# Substitutions in a nanobody against a MurR/RpiR family regulator

The target was a MurR/RpiR family transcriptional regulator from the Rhizobium/Agrobacterium group.

Target sequence: MEAKAEVQKPKTVLDLESMLAVQGVTLSFRQERVARFAVAYPEIVAFGTANSLAVRCSVTQSTVVRLAISLGFESYREFRRVFRQHVKVNATYR

Starting nanobody, numbered sequentially along the chain: QVQLQESGGGLVQAGGSLRLSCKASGIISSDYLNTWYRQAPGKERELVALINDDGESYTVDSVKGRFTISRDNVQNTVYLEMNNLKPEDTAVYYCNAISIYYPDDYWGQGTQVTVSS

Here is the predicted structure of the unmutated complex.
């Protein structure tokens, strides 16, 4: 019986949002801060960098990269691609 | 304090063109993501186009090939060039500037674009 959920790489921003709503997601406090910001401001993620996201969320660039890995991505760039696709497909209100 | 002022909206016939401007006043760095949104009556506000501090731009599929976003950093002005306008482009268009690095978020008041058939 494993309490830790298998990492399911979110395919969409809505998948990520749903994962954050579920108690038991194994993210650190700082990683969760980044993930919640990303859901709220997908265009900033899509058209920024790991560094700009880190600065914006008051975390290290290492924290941002580790978030992407924790979510099952092979790189920050793969993580960012989810947000680029989101912006291409959806109107996003801010 | 930064203020954004949209201009260039109006009434135009289908197939026509308009150029929207968003002039920023006050002290503003070049580290902003600039975005145009639009909201038609009874609909949710939606992203139209964006341009980041490196000049990388994107337009949504519904306006791809018809709308072009650009930025003049000397004039602190963001433009939305709208060609081959359709009645479904009728909306209030809002410009937005959000710092990529800091929690600075600014909106214009909106400008009406009306496209008659």
């Amino acid at each position: 019986m494993e309490a830790k959920a298998e990492v399911q790489k979110p395919k969409t921003v809505l998948d990520l949002e749903s994962m954050l709503a579920v108690q038991g997601v194994t993210l650190s406090f700082r990683q969760e801060r980044v993930a919640r910001f990303a859901v709220a401001y997908p265009e900033i993620v899509a058209f920024g960098t790991a560094n700009s996201l880190a600065v914006r969320c008051s975390v290290t660039q290492s924290t941002v990269v580790r978030l992407a890995i924790s979510l099952g991505f092979e790189s920050y760039r793969e993580f960012r691609r989810v947000f680029r696709q989101h912006v291409k497909v959806n109107a996003t209100y801010r | 304090q930064v203020q954004l002022q949209e201009s260039g909206g109006g009434l135009v016939q289908a197939g026509g063109s308009l150029r929207l401007s968003c002039k920023a006043s006050g002290i503003i760095s070049s580290d902003y993501l600039n975005t145009w949104y639009r909201q038609a009556p009874g609909k949710e506000r939606e992203l139209v186009a964006l341009i980041n501090d490196d000049g990388e731009s994107y337009t949504v599929d519904s306006v791809k090939g018809r709308f072009t976003i650009s930025r003049d950093n000397v004039q602190n002005t963001v433009y939305l060039e709208m060609n081959n306008l359709k009645p479904e482009d009728t909306a209030v268009y809002y410009c937005n500037a959000i710092s990529i690095y800091y929690p600075d978020d600014y909106w214009g008041q909106g400008t009406q674009v009306t496209v008659s058939s």

All structures and outcomes here come from computational prediction, not from laboratory measurement.

## Variant 1: N34M

The substitution N34M replaced a CDR1 asparagine that had no consistent contact with the target. Predicted affinity fell, and the starting design remained the current lead. The variant could not be placed reliably on the target, so contacts offered no explanation.

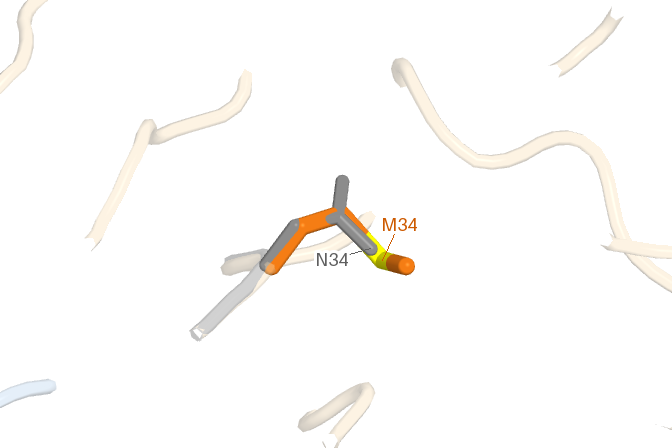
N34M overlaid on the earlier pose, with the old side chain gray, the new one orange, and no target residue (blue in other close-ups) near enough to draw. In every panel, a dashed line is a polar contact in that particular model; the text follows the consensus of the predictions, so the two can differ.

## Variant 2: Y58L

Y58L changed a CDR2 tyrosine that rested against target Phe47, Val87 and Lys88 and hydrogen-bonded to the Lys88 backbone. It was predicted to be harmless but was not adopted. Leucine kept the same packing partners, suggesting that nonpolar bulk was enough here. Its hydrogen bond and those of binder Asn52 and Ser99 disappeared, perhaps offset by new packing elsewhere against target Phe47, Thr92 and Tyr93.

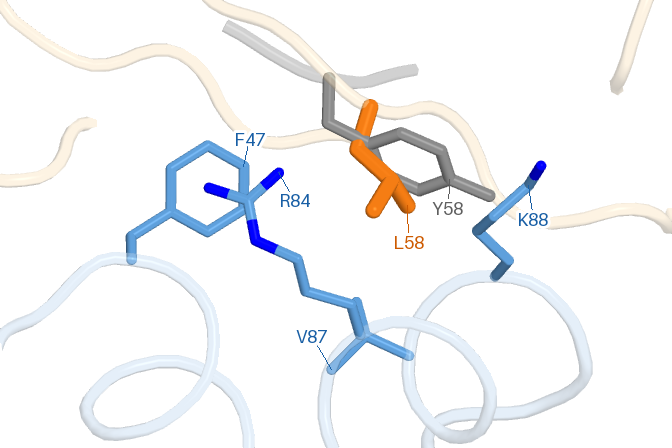
Y58L beside target Phe47, Arg84, Val87 and Lys88.

## Variant 3: S99D

In CDR3, S99D replaced a serine whose backbone hydrogen-bonded to target Arg56. The modelled interface deteriorated sharply, and no dependable binding pose emerged. An acid near an arginine can look attractive, but this bond used the main chain, and the charged side chain may have disturbed the loop that presented it.

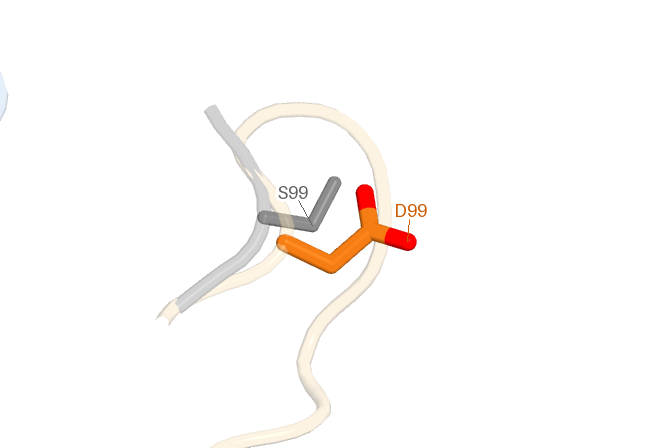
S99D overlaid on the earlier pose, with no target residue near enough to draw.

## Variant 4: Y58L and D105E

Y58L, at the tyrosine touching target Phe47, Val87 and Lys88, was paired with D105E, at a CDR3 aspartate with no regular partner. Predicted affinity rose, and this variant became the current lead.

Leu58 preserved the packing, while Glu105 just reached target Tyr41 and Arg94. Binder Asp61 gained a main-chain hydrogen bond with target Lys88, and binder Leu33 and Tyr37 met target Phe47 and Tyr93, respectively, although binder Asn52 lost its hydrogen bond. Since Y58L alone was neutral, the longer acid probably made the difference in this background.

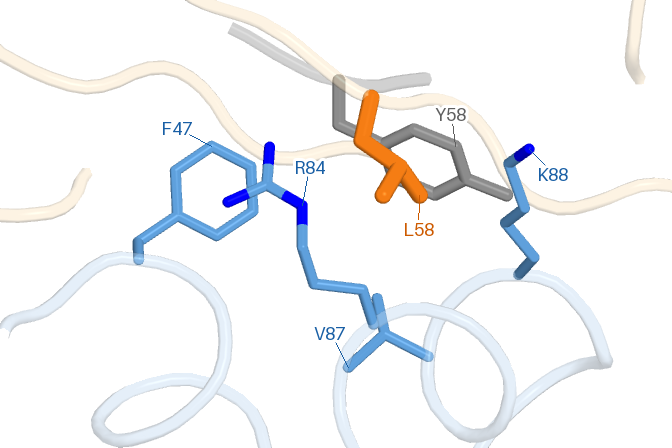
Y58L with target Phe47, Arg84, Val87 and Lys88.

## Variant 5: I100F

I100F put an aromatic ring in place of a CDR3 isoleucine that leaned on target Ser52. The variant was predicted to bind more tightly and became the current lead. Phe100 lay against target Ile44, Phe47 and Gly48. A flat, nonpolar ring plausibly suited this patch, where glycine leaves room beside hydrophobic neighbours.

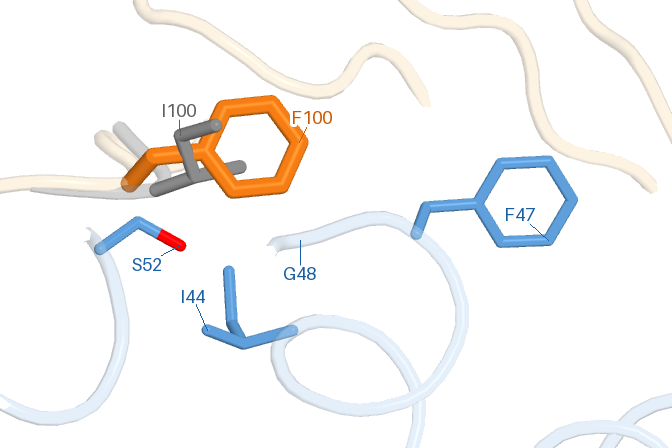
I100F among target Ile44, Phe47, Gly48 and Ser52.

## Variant 6: L33P and Y101G

L33P altered a CDR1 leucine touching target Glu43 and Phe47, while Y101G removed a CDR3 ring lying against target Ser52 and Val55. Together they were expected to hurt badly, and the complex could not be modelled with confidence. Proline restricts the backbone and glycine loosens it, so either could have distorted a loop as well as removing packing.

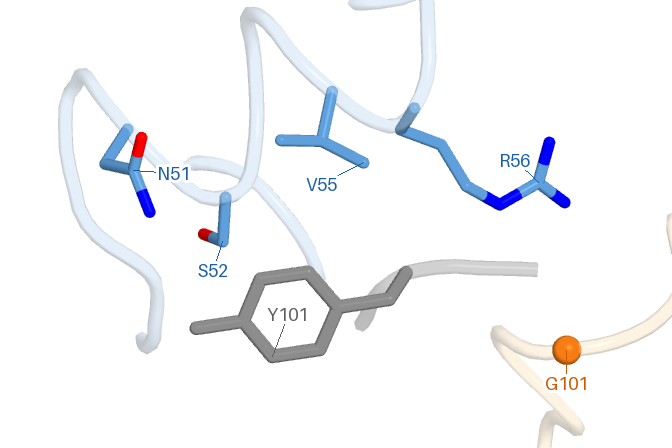
Y101G overlaid on the earlier pose, near target Asn51, Ser52, Val55 and Arg56.

## Variant 7: E56L

E56L replaced a CDR2 glutamate that touched target Phe47 and formed a salt bridge with target Arg84. Predicted affinity held steady, and the current lead stayed. Leu56 retained the Phe47 contact, and binder Asp61 gained a salt bridge with target Lys88. The original bridge was apparently dispensable or compensated.

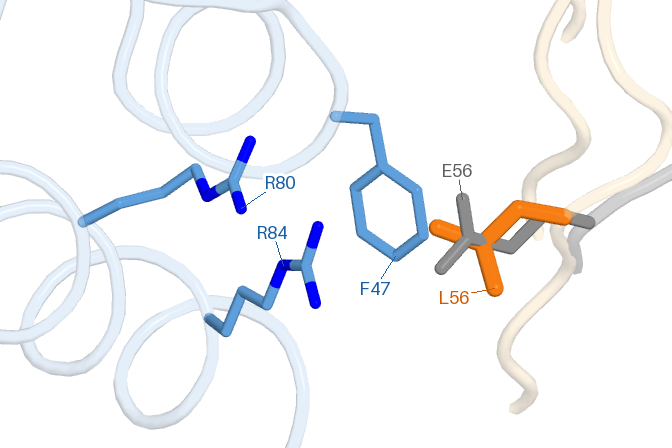
E56L beside target Phe47, Arg80 and Arg84.

## Variant 8: F100Y and P103M

F100Y added a hydroxyl to the ring contacting target Ile44, Phe47 and Gly48, and P103M replaced a CDR3 proline that grazed target Arg56. Predicted affinity fell steeply.

Tyr100 hydrogen-bonded to the target Phe47 backbone and traded target Ile44 for Ser52, while Met103 still only brushed Arg56. Binder Ile98 lost contact with target Tyr41. A displaced ring or the loss of proline's rigidity could have been responsible.

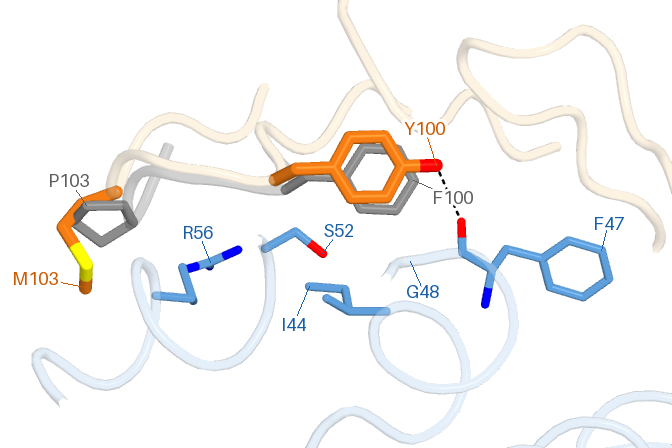
F100Y and P103M with target Ile44, Phe47, Gly48, Ser52 and Arg56.

## Variant 9: L50F and F100E

L50F enlarged a CDR2 leucine resting on target Phe47, and F100E put an acid where the ring met target Ile44, Phe47 and Gly48. The pair was predicted to be very harmful, leaving no trustworthy pose. Burying a charge on that nonpolar patch would probably be costly, though crowding by Phe50 may also have contributed.

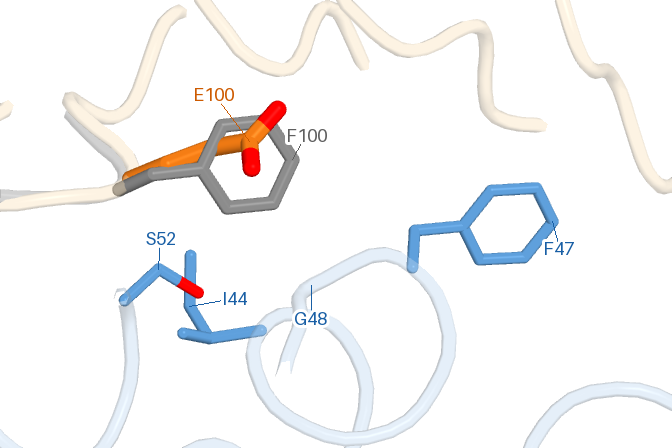
F100E overlaid on the earlier pose, among target Ile44, Phe47, Gly48 and Ser52.

## Variant 10: L50D and P103L

L50D introduced a charge at the leucine contacting target Phe47, while P103L replaced the proline skimming target Arg56. The variant was predicted to bind far more weakly, and its placement was uncertain. Aspartate is a poor partner for an aromatic face, and CDR3 may have needed its proline, but the effects could not be separated.

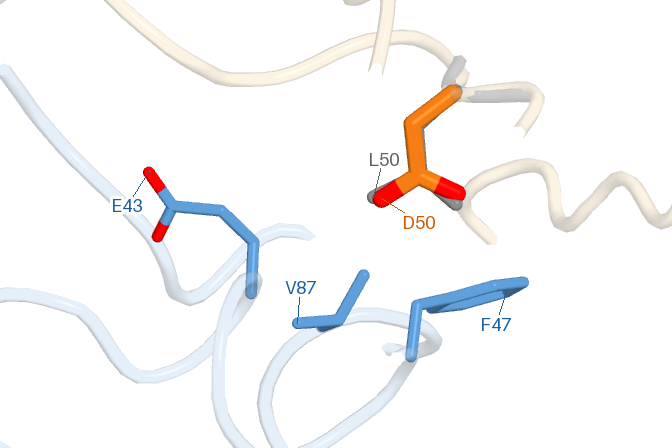
L50D overlaid on the earlier pose, near target Glu43, Phe47 and Val87.

## Variant 11: E56R

E56R reversed the charge of the glutamate that touched target Phe47 and paired with target Arg84. The modelled interface was about as good as before, and the substitution was not kept. Binder Arg56 sat close to the like-charged target Arg84. Tolerance of even this arrangement suggested that the salt bridge contributed little.

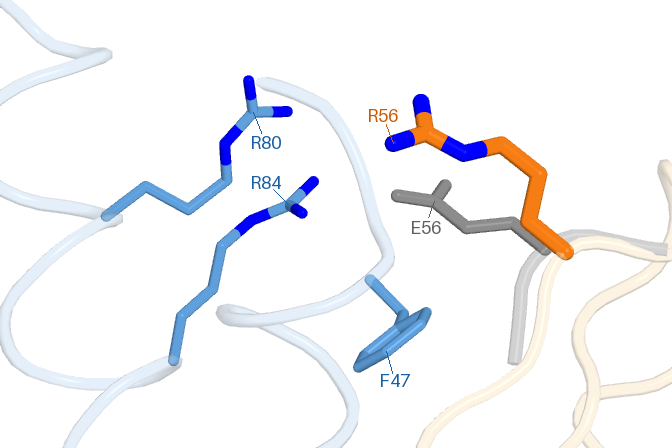
E56R beside target Phe47, Arg80 and Arg84.

## Variant 12: E56I and P103Y

E56I replaced the same glutamate next to target Phe47 and Arg84, and P103Y replaced the proline at the edge of target Arg56. The modelled interface deteriorated greatly.

Ile56 kept the Phe47 contact and Tyr103 settled against target Arg56, while binder Ile98 parted from target Tyr41. Because position 56 had accepted other residues, losing the proline was the likelier cause, although that was never tested alone.

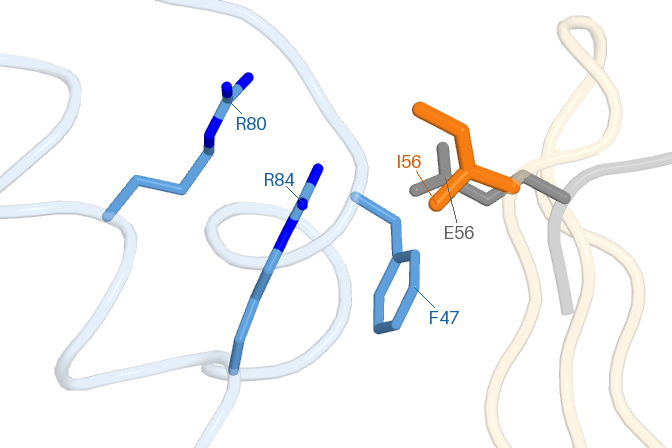
E56I beside target Phe47, Arg80 and Arg84.

## Variant 13: I98Y and E105D

I98Y enlarged a CDR3 isoleucine touching target Tyr41 and Ile44, and E105D shortened a glutamate that by now formed a salt bridge with target Arg94. The combination was expected neither to help nor to hurt, and the current lead stayed.

Tyr98 kept the packing and hydrogen-bonded to target Arg56. Asp105 retained the bridge, and binder Asn96 also bonded to Arg94. The extra hydrogen bonds brought no net benefit, possibly because the substitutions offset each other.

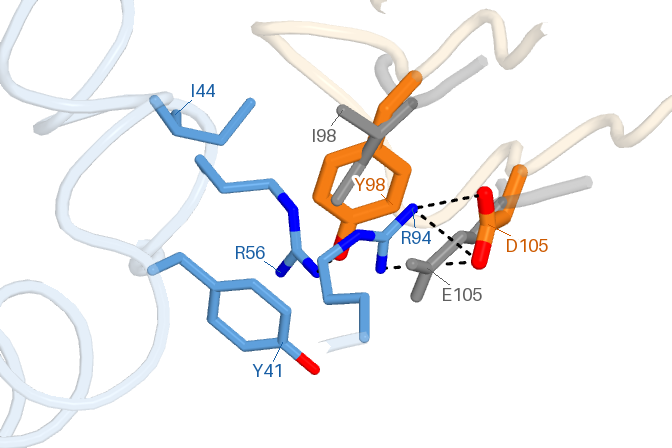
I98Y and E105D with target Tyr41, Ile44, Arg56 and Arg94.

## Variant 14: N52Y

N52Y replaced a CDR2 asparagine that made only glancing contact with target Phe47 in the current lead. Predicted affinity fell. Tyr52 did lie against Phe47, so the contacts did not explain the loss. The larger ring may have competed for space with other binder residues gathered there.

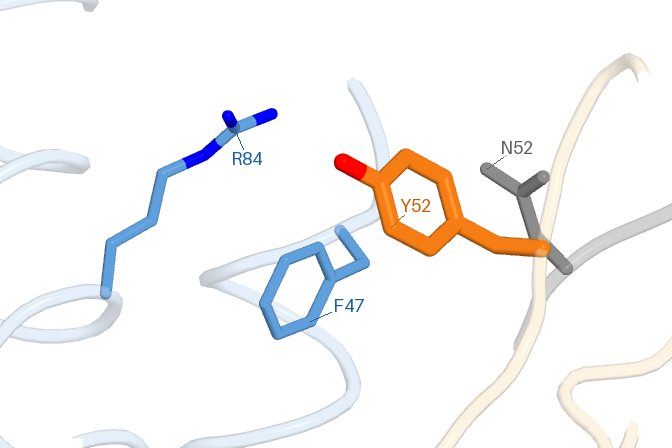
N52Y near target Phe47 and Arg84.

## Variant 15: N34M and I98Q

N34M, at the asparagine lacking a stable target partner, was combined with I98Q, at the isoleucine against target Tyr41 and Ile44. The modelled interface improved, and both substitutions entered the current lead.

Gln98 kept the Ile44 contact, gave up Tyr41 and hydrogen-bonded to target Glu43, while Met34 found no lasting partner. Binder Glu105 gained packing and a hydrogen bond with target Tyr93, and binder Leu33 left target Phe47. An amide is a plausible match for the Glu43 carboxylate, but neither substitution was tested alone in this background.

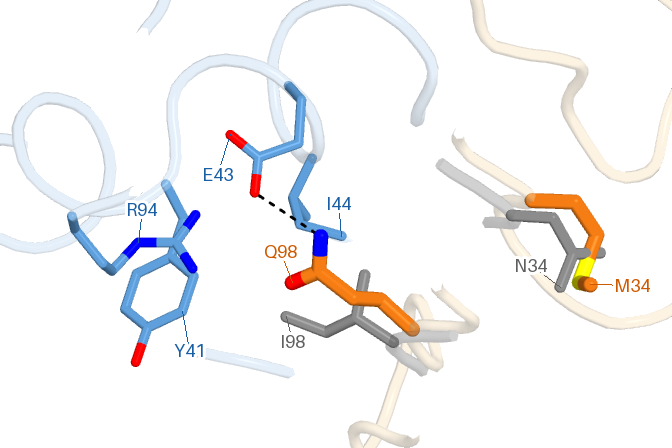
I98Q and N34M with target Tyr41, Glu43, Ile44 and Arg94.

## Variant 16: L33P and S99N

L33P replaced the leucine now resting on target Glu43 and Ile44, and S99N enlarged a serine in light contact with target Ile44 and Arg56. Predicted binding weakened greatly, with no reliable pose. Both positions had featured in earlier large losses, consistent with a need to preserve these loop shapes.

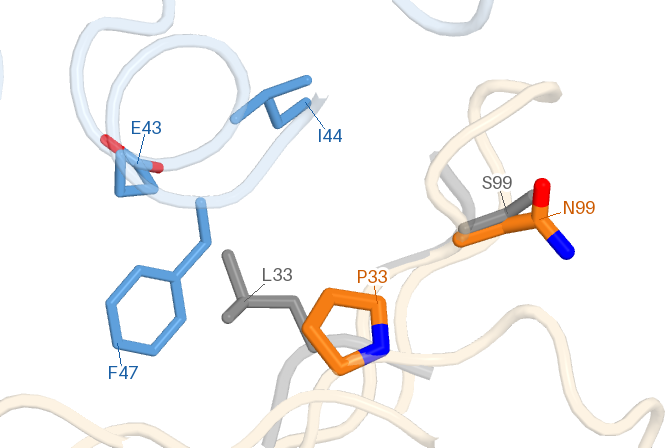
L33P and S99N overlaid on the earlier pose, near target Glu43, Ile44 and Phe47.

## Variant 17: S29V

S29V changed a CDR1 serine that made no persistent target contact. It was predicted to be helpful and joined the current lead. Val29 had no steady partner either, so contacts did not explain the gain, although an effect on CDR1 shape was possible.

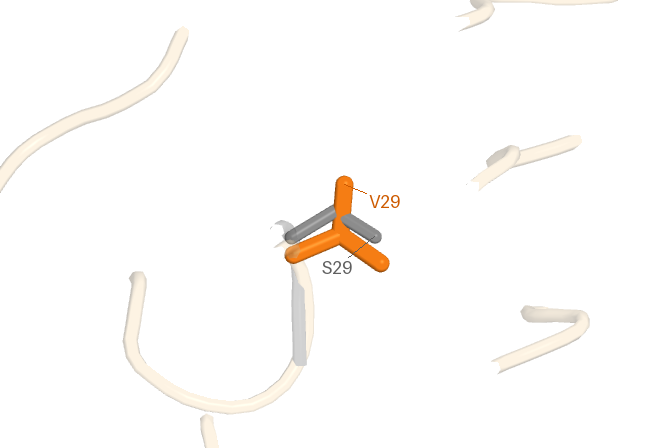
S29V, with no target residue near enough to draw.

## Variant 18: L33W and Y102I

L33W placed a bulky ring at the leucine touching target Glu43 and Ile44, and Y102I replaced a CDR3 tyrosine whose backbone bonded to target Arg56. Predicted affinity dropped sharply, and the nanobody could not be positioned with confidence. Tryptophan may have been too large, or the branched isoleucine may have shifted the CDR3 backbone.

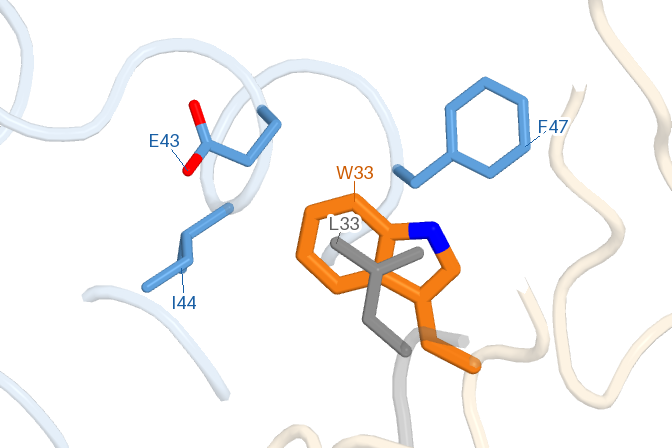
L33W overlaid on the earlier pose, near target Glu43, Ile44 and Phe47.

## The final design

Variant 17 was the best overall, carrying S29V, N34M, Y58L, I98Q, I100F and D105E. Its interface was modelled with confidence, and it was predicted to bind far more tightly than the starting nanobody.

Final sequence: QVQLQESGGGLVQAGGSLRLSCKASGIIVSDYLMTWYRQAPGKERELVALINDDGESLTVDSVKGRFTISRDNVQNTVYLEMNNLKPEDTAVYYCNAQSFYYPDEYWGQGTQVTVSS

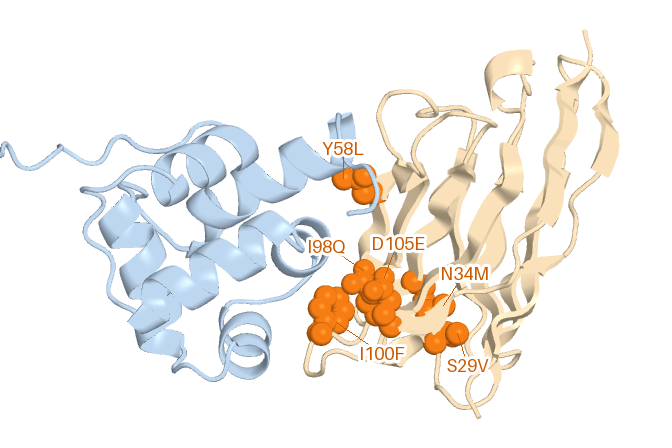
The final complex, with the target pale blue, the binder pale orange and the substituted side chains as orange spheres.

## What this target wants from a binder

The predictions favored nonpolar coverage of target Phe47 and its surroundings. Binder Phe100 covered target Ile44, Phe47 and Gly48, while binder Leu50 and Leu58 also met Phe47, and binder Leu33 lay against target Glu43 and Ile44. Position 58 accepted leucine or tyrosine.

Around this core, the favored design paired the binder's Gln98 amide with target Glu43 and its Glu105 acid with target Tyr93 and Arg94. The backbones of binder Ser99 and Tyr102 held target Arg56, and the Tyr101 ring between them covered target Ser52 and Val55. Framework residues extended the interface along target Val87 to Tyr93. Binder position 56 tolerated acidic, nonpolar and basic side chains, and valine was preferred at 29 despite lacking a steady contact.

The predictions argued against aspartate at binder position 99 and tyrosine at 52. They also disfavored replacing binder Leu33 or Pro103, replacing Tyr101 or Tyr102, and placing acids at 50 or 100, although those warnings came only from paired substitutions.